# Side-chain changes in a nanobody against a mercuric transport protein

The target is the mercuric transport protein periplasmic component from Betaproteobacteria.

Target sequence: MRNILMIAATNLWVSVALAGAPQTVTLDVKNMYCDLCPVTVRKSLEHVPGVAEAKVDFAQKTATVKFDPDRATAAVLVKATTDAGFPSAVHK

Starting nanobody, numbered sequentially rather than by an antibody scheme: QVQLQESGGGLVQAGGSLRLSCAASGIVSRKSARAWYRQTPGKQRERIAIINANGKTYYVDSVKGRFTISRDDAKNTMYLQMNSLIPEDTAVYYCNLLQAEDSDVYNFWGRGTQVTVSS

This is the structural model for those sequences.
């Protein structure tokens, strides 16, 4: 009795996930005590590759950042504002 | 393009005073915001004083009443008068200048000057 070896070609559909859906993070930002501070913070975030949008609320001392999670992380965003002179942390 | 150079750092006894200077080269707007930061090893750089274009100042609590920021626009120079110094004031001090141009902002940093306060 000879076994016929059938190699079943499995059609493995690799689901290509869309490039990561944009994520939004809010940062609590220190040192925003000047007229040019909000724009400086915004520009520091906008220079990060993968950031689509950064909005700074001067009254609340926050920055809201929309970004591609495959290209940027919250830690990189925190470092960007910190290096510009505005230490930040992810809002809880 | 603006370049910043700090001077006036050094070694001082506790209770003593120092005056730091920061000279700016290039074109500096009167609408610039100017600040002093300091950094100790292993810590983030801390803004300790800022003076806005309108002359309004802000200080962190640890230096308030002891340190005074000022500016001389005619000389393109800013100052930090540091009185009643304590060993905890030991740090590298950086001057900082924010300047708007058109729709952009430029963030300039000095190279830093060491201040050491001995007990």
């Amino acid at each position: 009795m000879r076994n016929i070896l059938m190699i079943a070609a499995t059609n493995l559909w690799v689901s290509v996930a869309l490039a990561g859906a944009p994520q939004t993070v809010t940062l609590d930002v220190k040192n925003m005590y000047c007229d040019l501070c909000p724009v400086t913070v915004r520009k520091s975030l906008e220079h990060v590759p993968g950031v689509a949008e950064a909005k700074v609320d001067f009254a609340q001392k926050t920055a809201t950042v929309k970004f591609d999670p495959d290209r940027a992380t919250a830690a990189v965003l925190v470092k960007a504002t910190t290096d510009a002179g505005f230490p930040s942390a992810v809002h809880k | 393009q603006v370049q910043l150079q700090e001077s006036g750092g050094g070694l001082v006894q506790a209770g003593g005073s120092l005056r730091l200077s920061c000279a700016a080269s290039g074109i500096v707007s009167r609408k610039s915001a100017r600040a002093w930061y300091r950094q100790t090893p292993g810590k983030q750089r801390e803004r300790i004083a800022i003076i806005n274009a309108n002359g309004k100042t802000y200080y962190v609590d640890s230096v308030k009443g002891r340190f005074t920021i000022s500016r001389d626009d005619a000389k393109n120079t800013m100052y930090l008068q540091m009185n009643s110094l304590i060993p905890e004031d030991t740090a590298v001090y950086y001057c900082n200048l924010l300047q708007a141009e058109d729709s952009d902002v430029y963030n300039f940093w000095g190279r830093g000057t060491q201040v050491t306060v001995s007990s």

Every structure and binding effect described here is a model's prediction, presumably reasonable but not measured.

## CDR1 and CDR2

The first design puts valine in place of the binder's Ala33, in CDR1, and computed binding goes up. Alanine packs against the target's Cys34, while valine also reaches target Leu36, so its extra methyl groups probably fill a small hydrophobic gap. The binder's Asn52 also gains a hydrogen bond to the backbone of target Asp35. This design becomes the reference, the best so far, on which further changes are made.

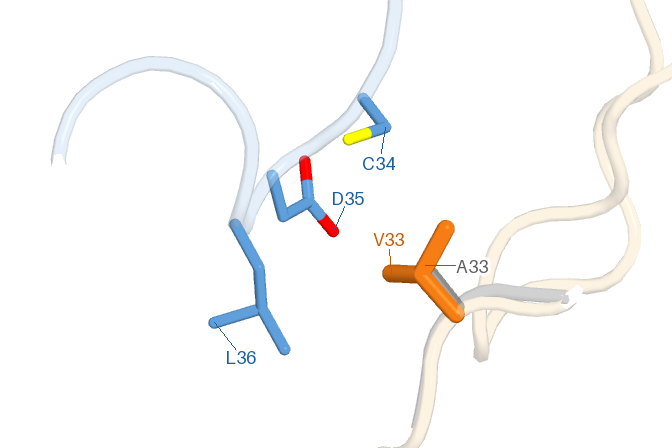
Valine in place of Ala33 beside target Cys34, Asp35 and Leu36, with the old side chain gray, the new one orange and target residues blue. These views use one predicted model apiece and draw its polar contacts as dashes; the text goes by what most predictions agree on, which may be fewer bonds.

Next come histidine in place of Lys31 and asparagine in place of Ser32, both in CDR1, with glutamate in place of Asn52 in CDR2. Predicted affinity is higher. Lysine only grazes target Leu36, whereas histidine packs against Leu36 and Asp35 and hydrogen-bonds to the latter. Asn32 adds a faint contact with Leu36. Glu52 still rests on target Cys34, but gives up hydrogen bonds to the backbone of target Tyr33 and Asp35 and brings a negative charge near that aspartate. Histidine may outweigh this cost, though no design separates the changes. All three enter the reference.

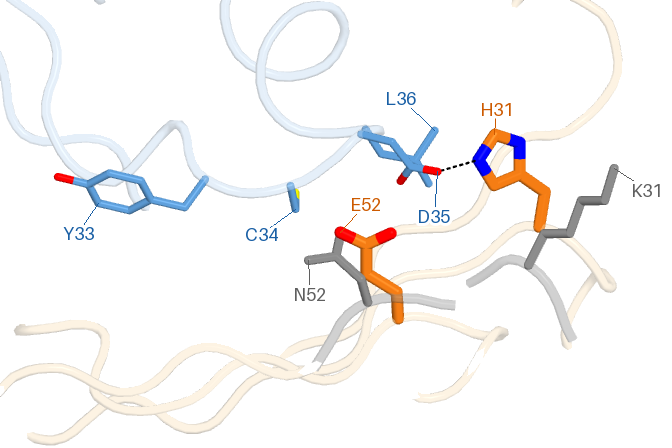
Glutamate in place of Asn52 and histidine in place of Lys31, with target Tyr33, Cys34, Asp35 and Leu36.

## Around the target's Leu36 and Lys43

With lysine in place of Gln99 in CDR3, computed binding stays about level. Glutamine's slight contact with target Leu36 disappears, and the binder's Val105 loses its packing on target Thr40 and Lys43. These contacts seem to matter little here. The reference is kept, as it is whenever a design merely ties.

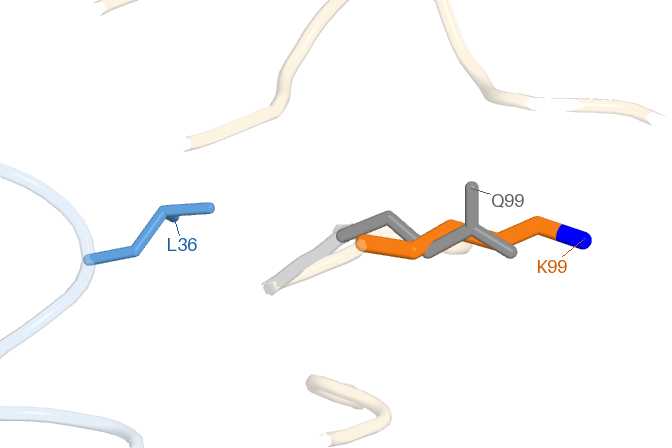
Lysine in place of Gln99, with target Leu36.

Leucine in place of Val33 is predicted to be damaging. It keeps target Cys34 but loses Leu36. Elsewhere in the binder, Ile50 comes away from target Cys34, Ala100 from Leu36 and Val105 from Lys43. The longer side chain probably fits poorly and displaces its neighbors, so valine stays.

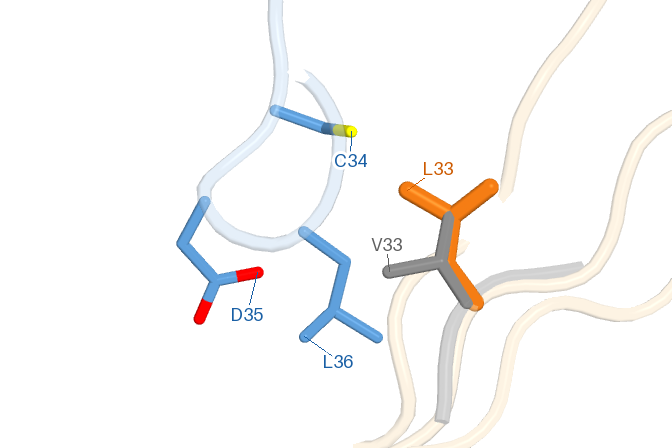
Leucine in place of Val33, with target Cys34, Asp35 and Leu36.

Methionine in place of Leu98, in CDR3, leaves predicted affinity essentially unchanged. Like leucine, it packs against target Leu36 and Thr40, and it also reaches target Phe86. The binder's Asn107 gains packing on Thr40, while its Ala100 loses Leu36. A flexible hydrophobic chain seems to serve about as well as leucine.

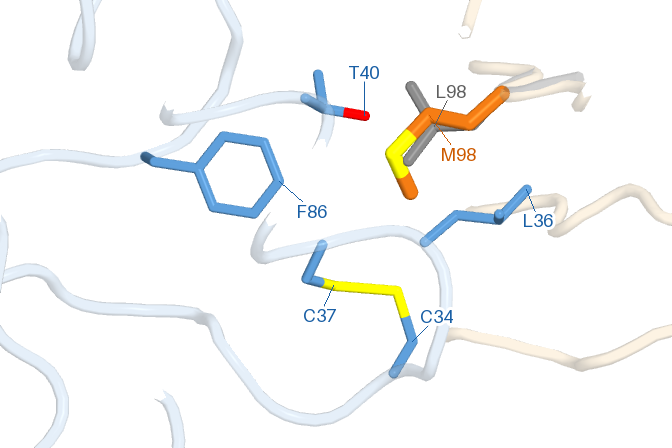
Methionine in place of Leu98, with target Cys34, Leu36, Cys37, Thr40 and Phe86.

A design combining leucine in place of Glu52, phenylalanine in place of Leu98 and proline in place of Val105 is far inferior by the score. In the reference, these positions touch target Cys34, the Leu36 and Thr40 patch, and the helix from Val39 to Lys43, respectively. The variant has no reliable predicted placement, so its contacts cannot be read. The ring may crowd the interface, or proline may distort CDR3, but no single change can be blamed.

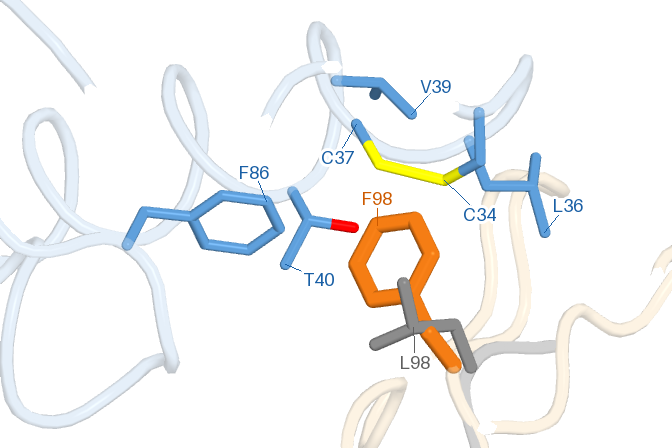
Phenylalanine in place of Leu98, laid onto the earlier pose, with target Cys34, Leu36, Cys37, Val39, Thr40 and Phe86.

Asparagine in place of Asp104, in CDR3, is predicted to be tolerated. A salt bridge with target Lys43 becomes a hydrogen bond to the same residue. Since computed binding hardly moves, the charge appears dispensable.

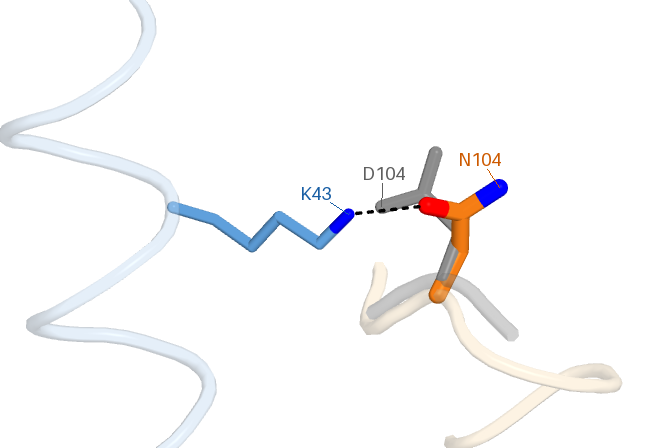
Asparagine in place of Asp104, with target Lys43.

With tyrosine in place of Leu98, computed binding goes down sharply. Leucine sits against target Leu36 and Thr40, but the tyrosine design finds no dependable binding arrangement. A rigid ring tipped with a hydroxyl is probably too bulky or too polar for this spot.

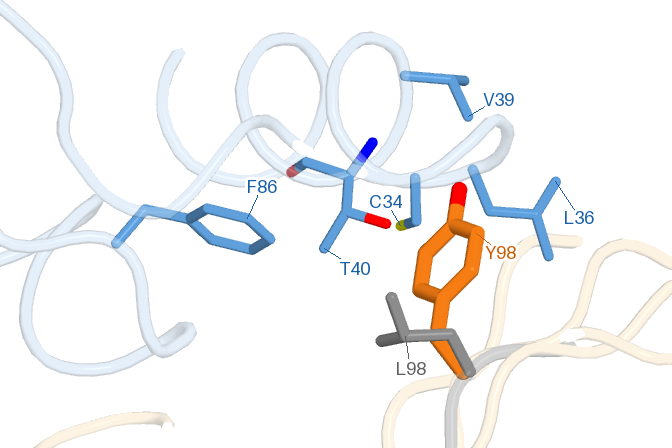
Tyrosine in place of Leu98, laid onto the earlier pose, with target Cys34, Leu36, Val39, Thr40 and Phe86.

Threonine in place of Ser103, in CDR3, is about equal by the score. Both residues only brush target Lys43, so the added methyl group presumably has little to pack against.

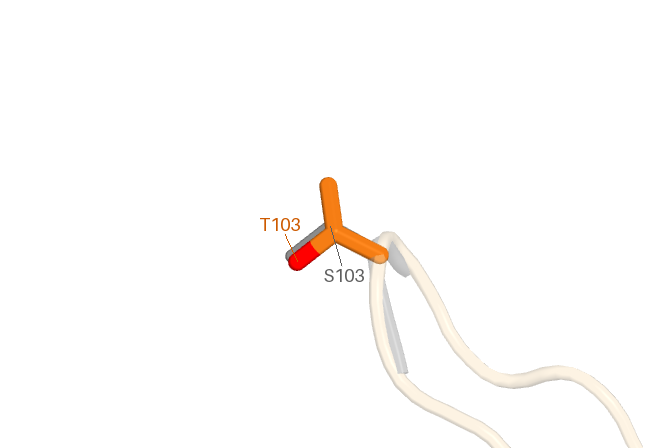
Threonine in place of Ser103, with no target residue close enough to draw.

Predicted affinity also holds steady with isoleucine in place of Leu98. It keeps target Leu36 and Thr40 and adds Phe86. As with methionine, touching this phenylalanine brings no clear gain: an extra contact need not make a better design.

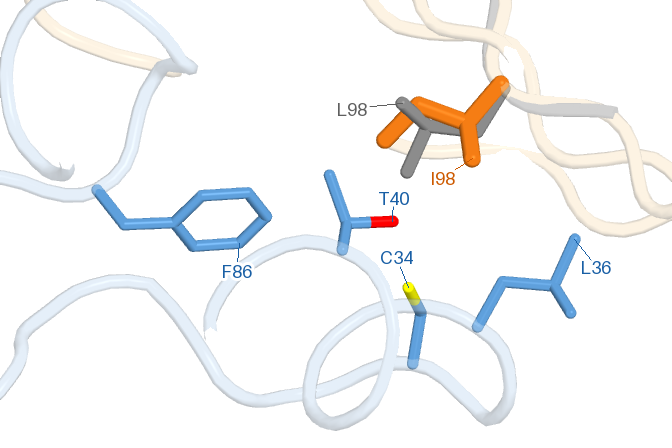
Isoleucine in place of Leu98, with target Cys34, Leu36, Thr40 and Phe86.

## The target's Tyr33 loop and adjoining helix

The next design has alanine in place of Val33 and, in CDR2, phenylalanine in place of both Ile50 and Tyr58. Predicted affinity is lower. Phe50 keeps target Cys34 and adds target Tyr33, on which Phe58 packs just as tyrosine does. However, alanine loses Cys34 and scarcely reaches target Leu36, which the binder's Ala100 also loses. The first design makes the return to alanine a likely contributor, but the effects of the phenylalanines remain unresolved.

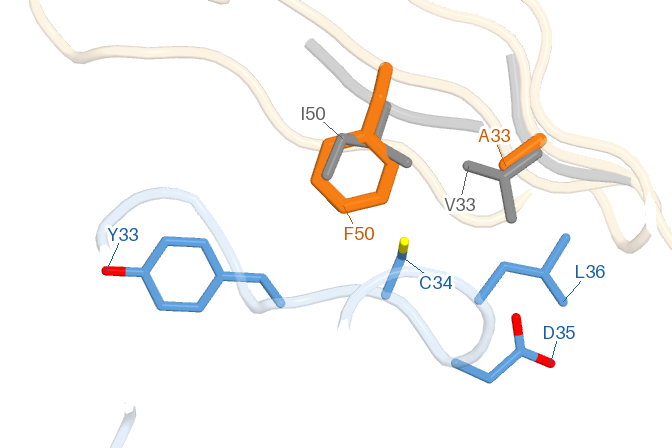
Alanine in place of Val33 and phenylalanine in place of Ile50, with target Tyr33, Cys34, Asp35 and Leu36.

Glycine in place of Leu98 is predicted to be severely damaging, and the model cannot settle on a complex. Removing the side chain that packs on target Leu36 and Thr40 probably leaves a cavity and may loosen CDR3. Alongside tyrosine, this suggests limits on size in both directions.

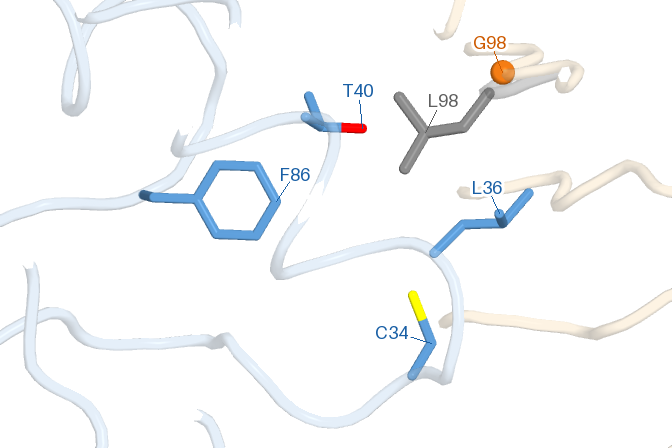
Glycine in place of Leu98, with target Cys34, Leu36, Thr40 and Phe86.

With lysine in place of Tyr58, the design is superior by the score. Both side chains pack against target Tyr33, so the contacts do not explain the gain. Lysine can lay its hydrocarbon stem along a ring and attract it with its positive tip, which is one possible reason. Lys58 joins the reference.

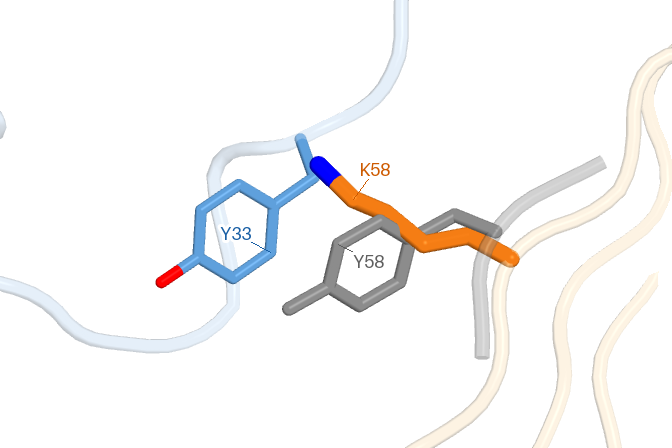
Lysine in place of Tyr58, with target Tyr33.

Aspartate in place of Asn54, in CDR2, makes little difference to computed binding. Neither residue has a lasting contact with the target, so the new charge probably points into solvent.

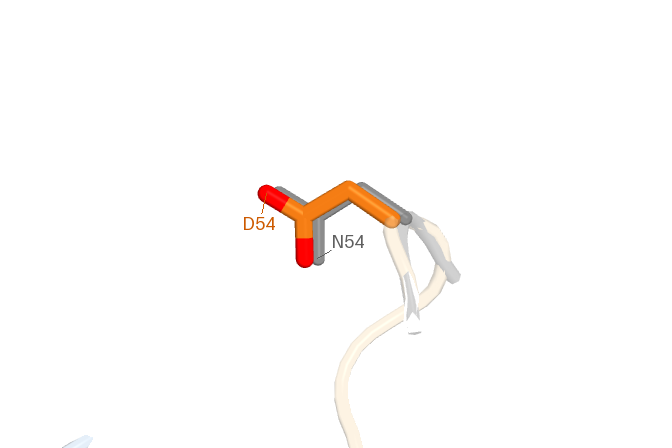
Aspartate in place of Asn54, with no target residue close enough to draw.

## CDR3 and the neighboring loops

Together, isoleucine in place of Lys58, tyrosine in place of Asp104 and asparagine in place of Val105 are predicted to be tolerated. Ile58 still packs on target Tyr33, but the CDR3 contacts rearrange. Tyr104 trades the salt bridge with target Lys43 for packing on target His47. Asn105 gives up valine's contacts with target Val39 and Thr40, and the binder's Ala100 leaves target Leu36.

In exchange, the backbones of the binder's Asp102 and Ser103 hydrogen-bond to target Lys43 and His47, respectively, and its Tyr106 packs on Thr40. Gains and losses may cancel, and the reference stands.

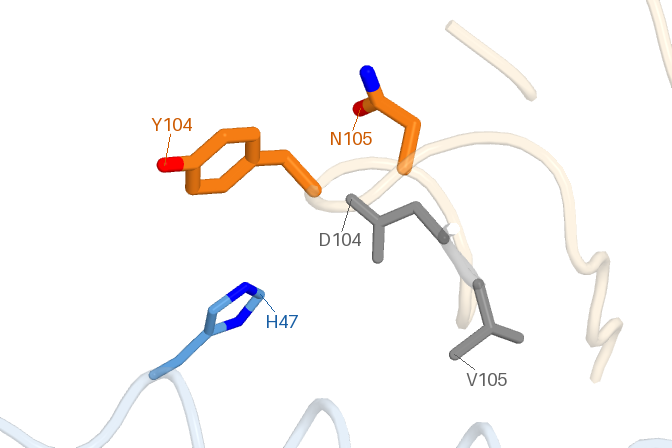
Asparagine in place of Val105 and tyrosine in place of Asp104, with target His47 and the old binder laid onto the new pose.

Leucine in place of Val33, now alongside Lys58, again gives lower predicted affinity. It holds target Cys34 and loses Leu36, while the binder's Ile50 and Glu52 lose Cys34 and its Ala100 loses Leu36. The repeated pattern supports a tight space that suits valine.

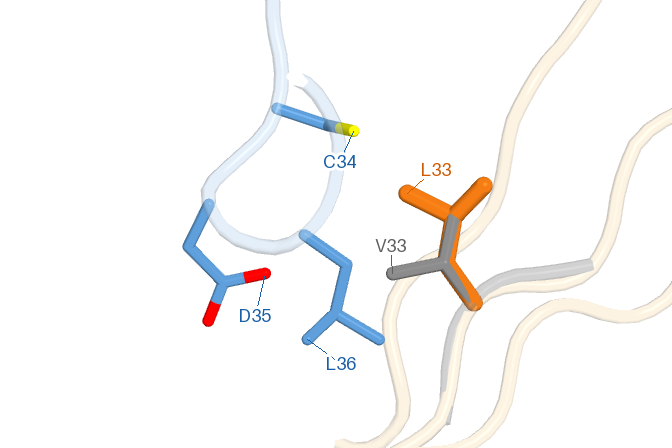
Leucine in place of Val33 in the Lys58 design, with target Cys34, Asp35 and Leu36.

Computed binding is much the same with glutamate in place of Asp104. The salt bridge with target Lys43 survives the longer side chain, probably because the lysine is flexible enough to adjust.

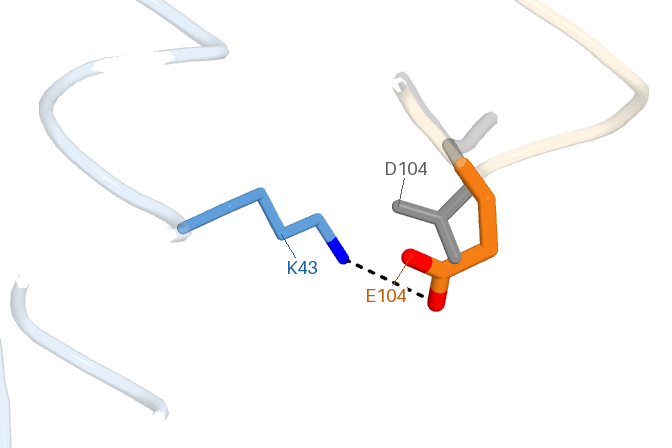
Glutamate in place of Asp104, with target Lys43.

Aspartate in place of Asn107, in CDR3, makes predicted affinity much lower. Asparagine hydrogen-bonds to the backbone of target Ala84, whereas the variant yields no trustworthy complex. The amide likely donates to a carbonyl oxygen, which a charged aspartate cannot do and would instead repel. This would explain why exchanging amide and acid matters here but hardly at all at binder positions 54 and 104.

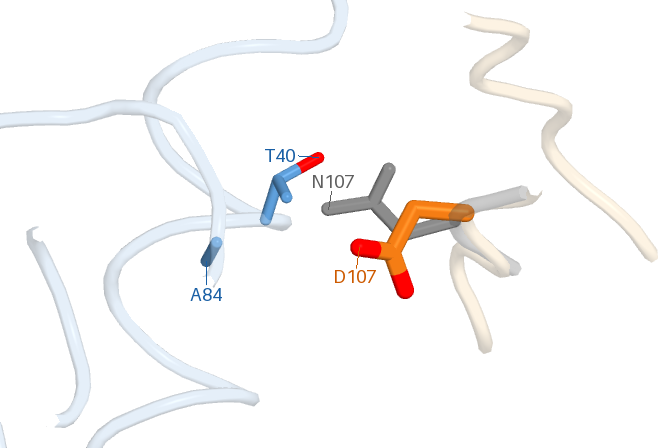
Aspartate in place of Asn107, laid onto the earlier pose, with target Thr40 and Ala84.

When valine stands in place of Leu98, computed binding goes down. It still packs on target Leu36 but loses Thr40, apparently being too short to span a patch that leucine, isoleucine and methionine all cover. Leucine stays.

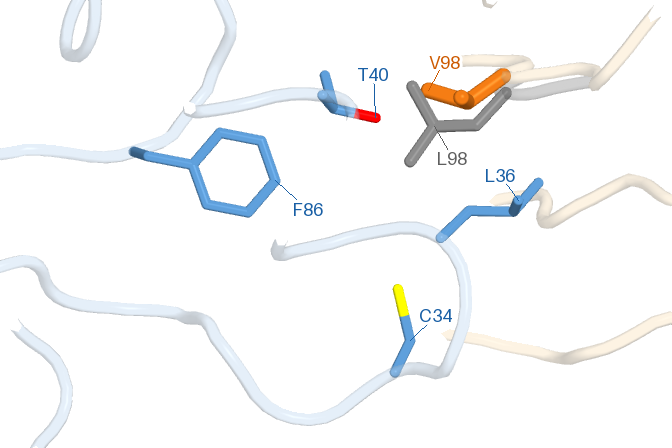
Valine in place of Leu98, with target Cys34, Leu36, Thr40 and Phe86.

## The whole interface

The best design carries His31, Asn32, Val33, Glu52 and Lys58. It is far superior to the start by the score, and its interface is predicted with confidence.

Final sequence: QVQLQESGGGLVQAGGSLRLSCAASGIVSRHNVRAWYRQTPGKQRERIAIIEANGKTKYVDSVKGRFTISRDDAKNTMYLQMNSLIPEDTAVYYCNLLQAEDSDVYNFWGRGTQVTVSS

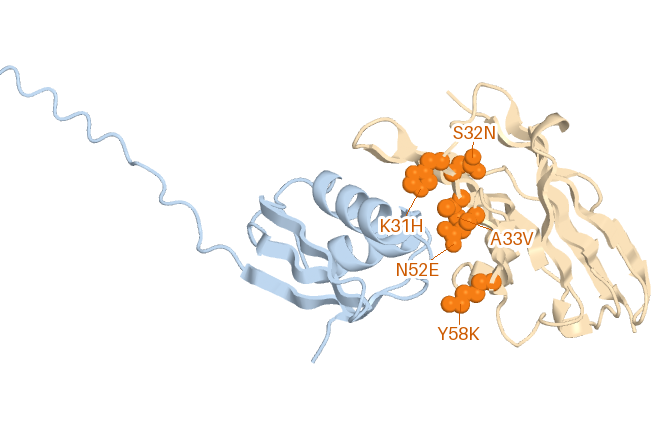
The final complex, with the target pale blue, the binder pale orange and side chains that differ from the start as orange spheres.

The predictions favor closely fitted hydrophobic side chains around the target's Cys34, Leu36 and Thr40. Binder position 33 does best with valine, ahead of both alanine and leucine. Position 98 needs a medium-sized aliphatic chain such as leucine, isoleucine or methionine.

Among polar residues, the predictions favor Asn107 against the backbone of target Ala84, and lysine over tyrosine at binder position 58, beside target Tyr33. His31 appears to suit target Asp35, though its benefit is seen only together with Asn32 and Glu52. Binder positions 54, 99, 103 and 104 accept the alternatives tried. The framework's Tyr37, Gln44, Arg47 and Trp109 contact target Asn31, Thr82 and Gly85 but are never varied, so their importance is untested.

By these predictions, the things to avoid are alanine or leucine at binder position 33, aspartate at 107, and glycine, valine, tyrosine or probably any aromatic ring at 98.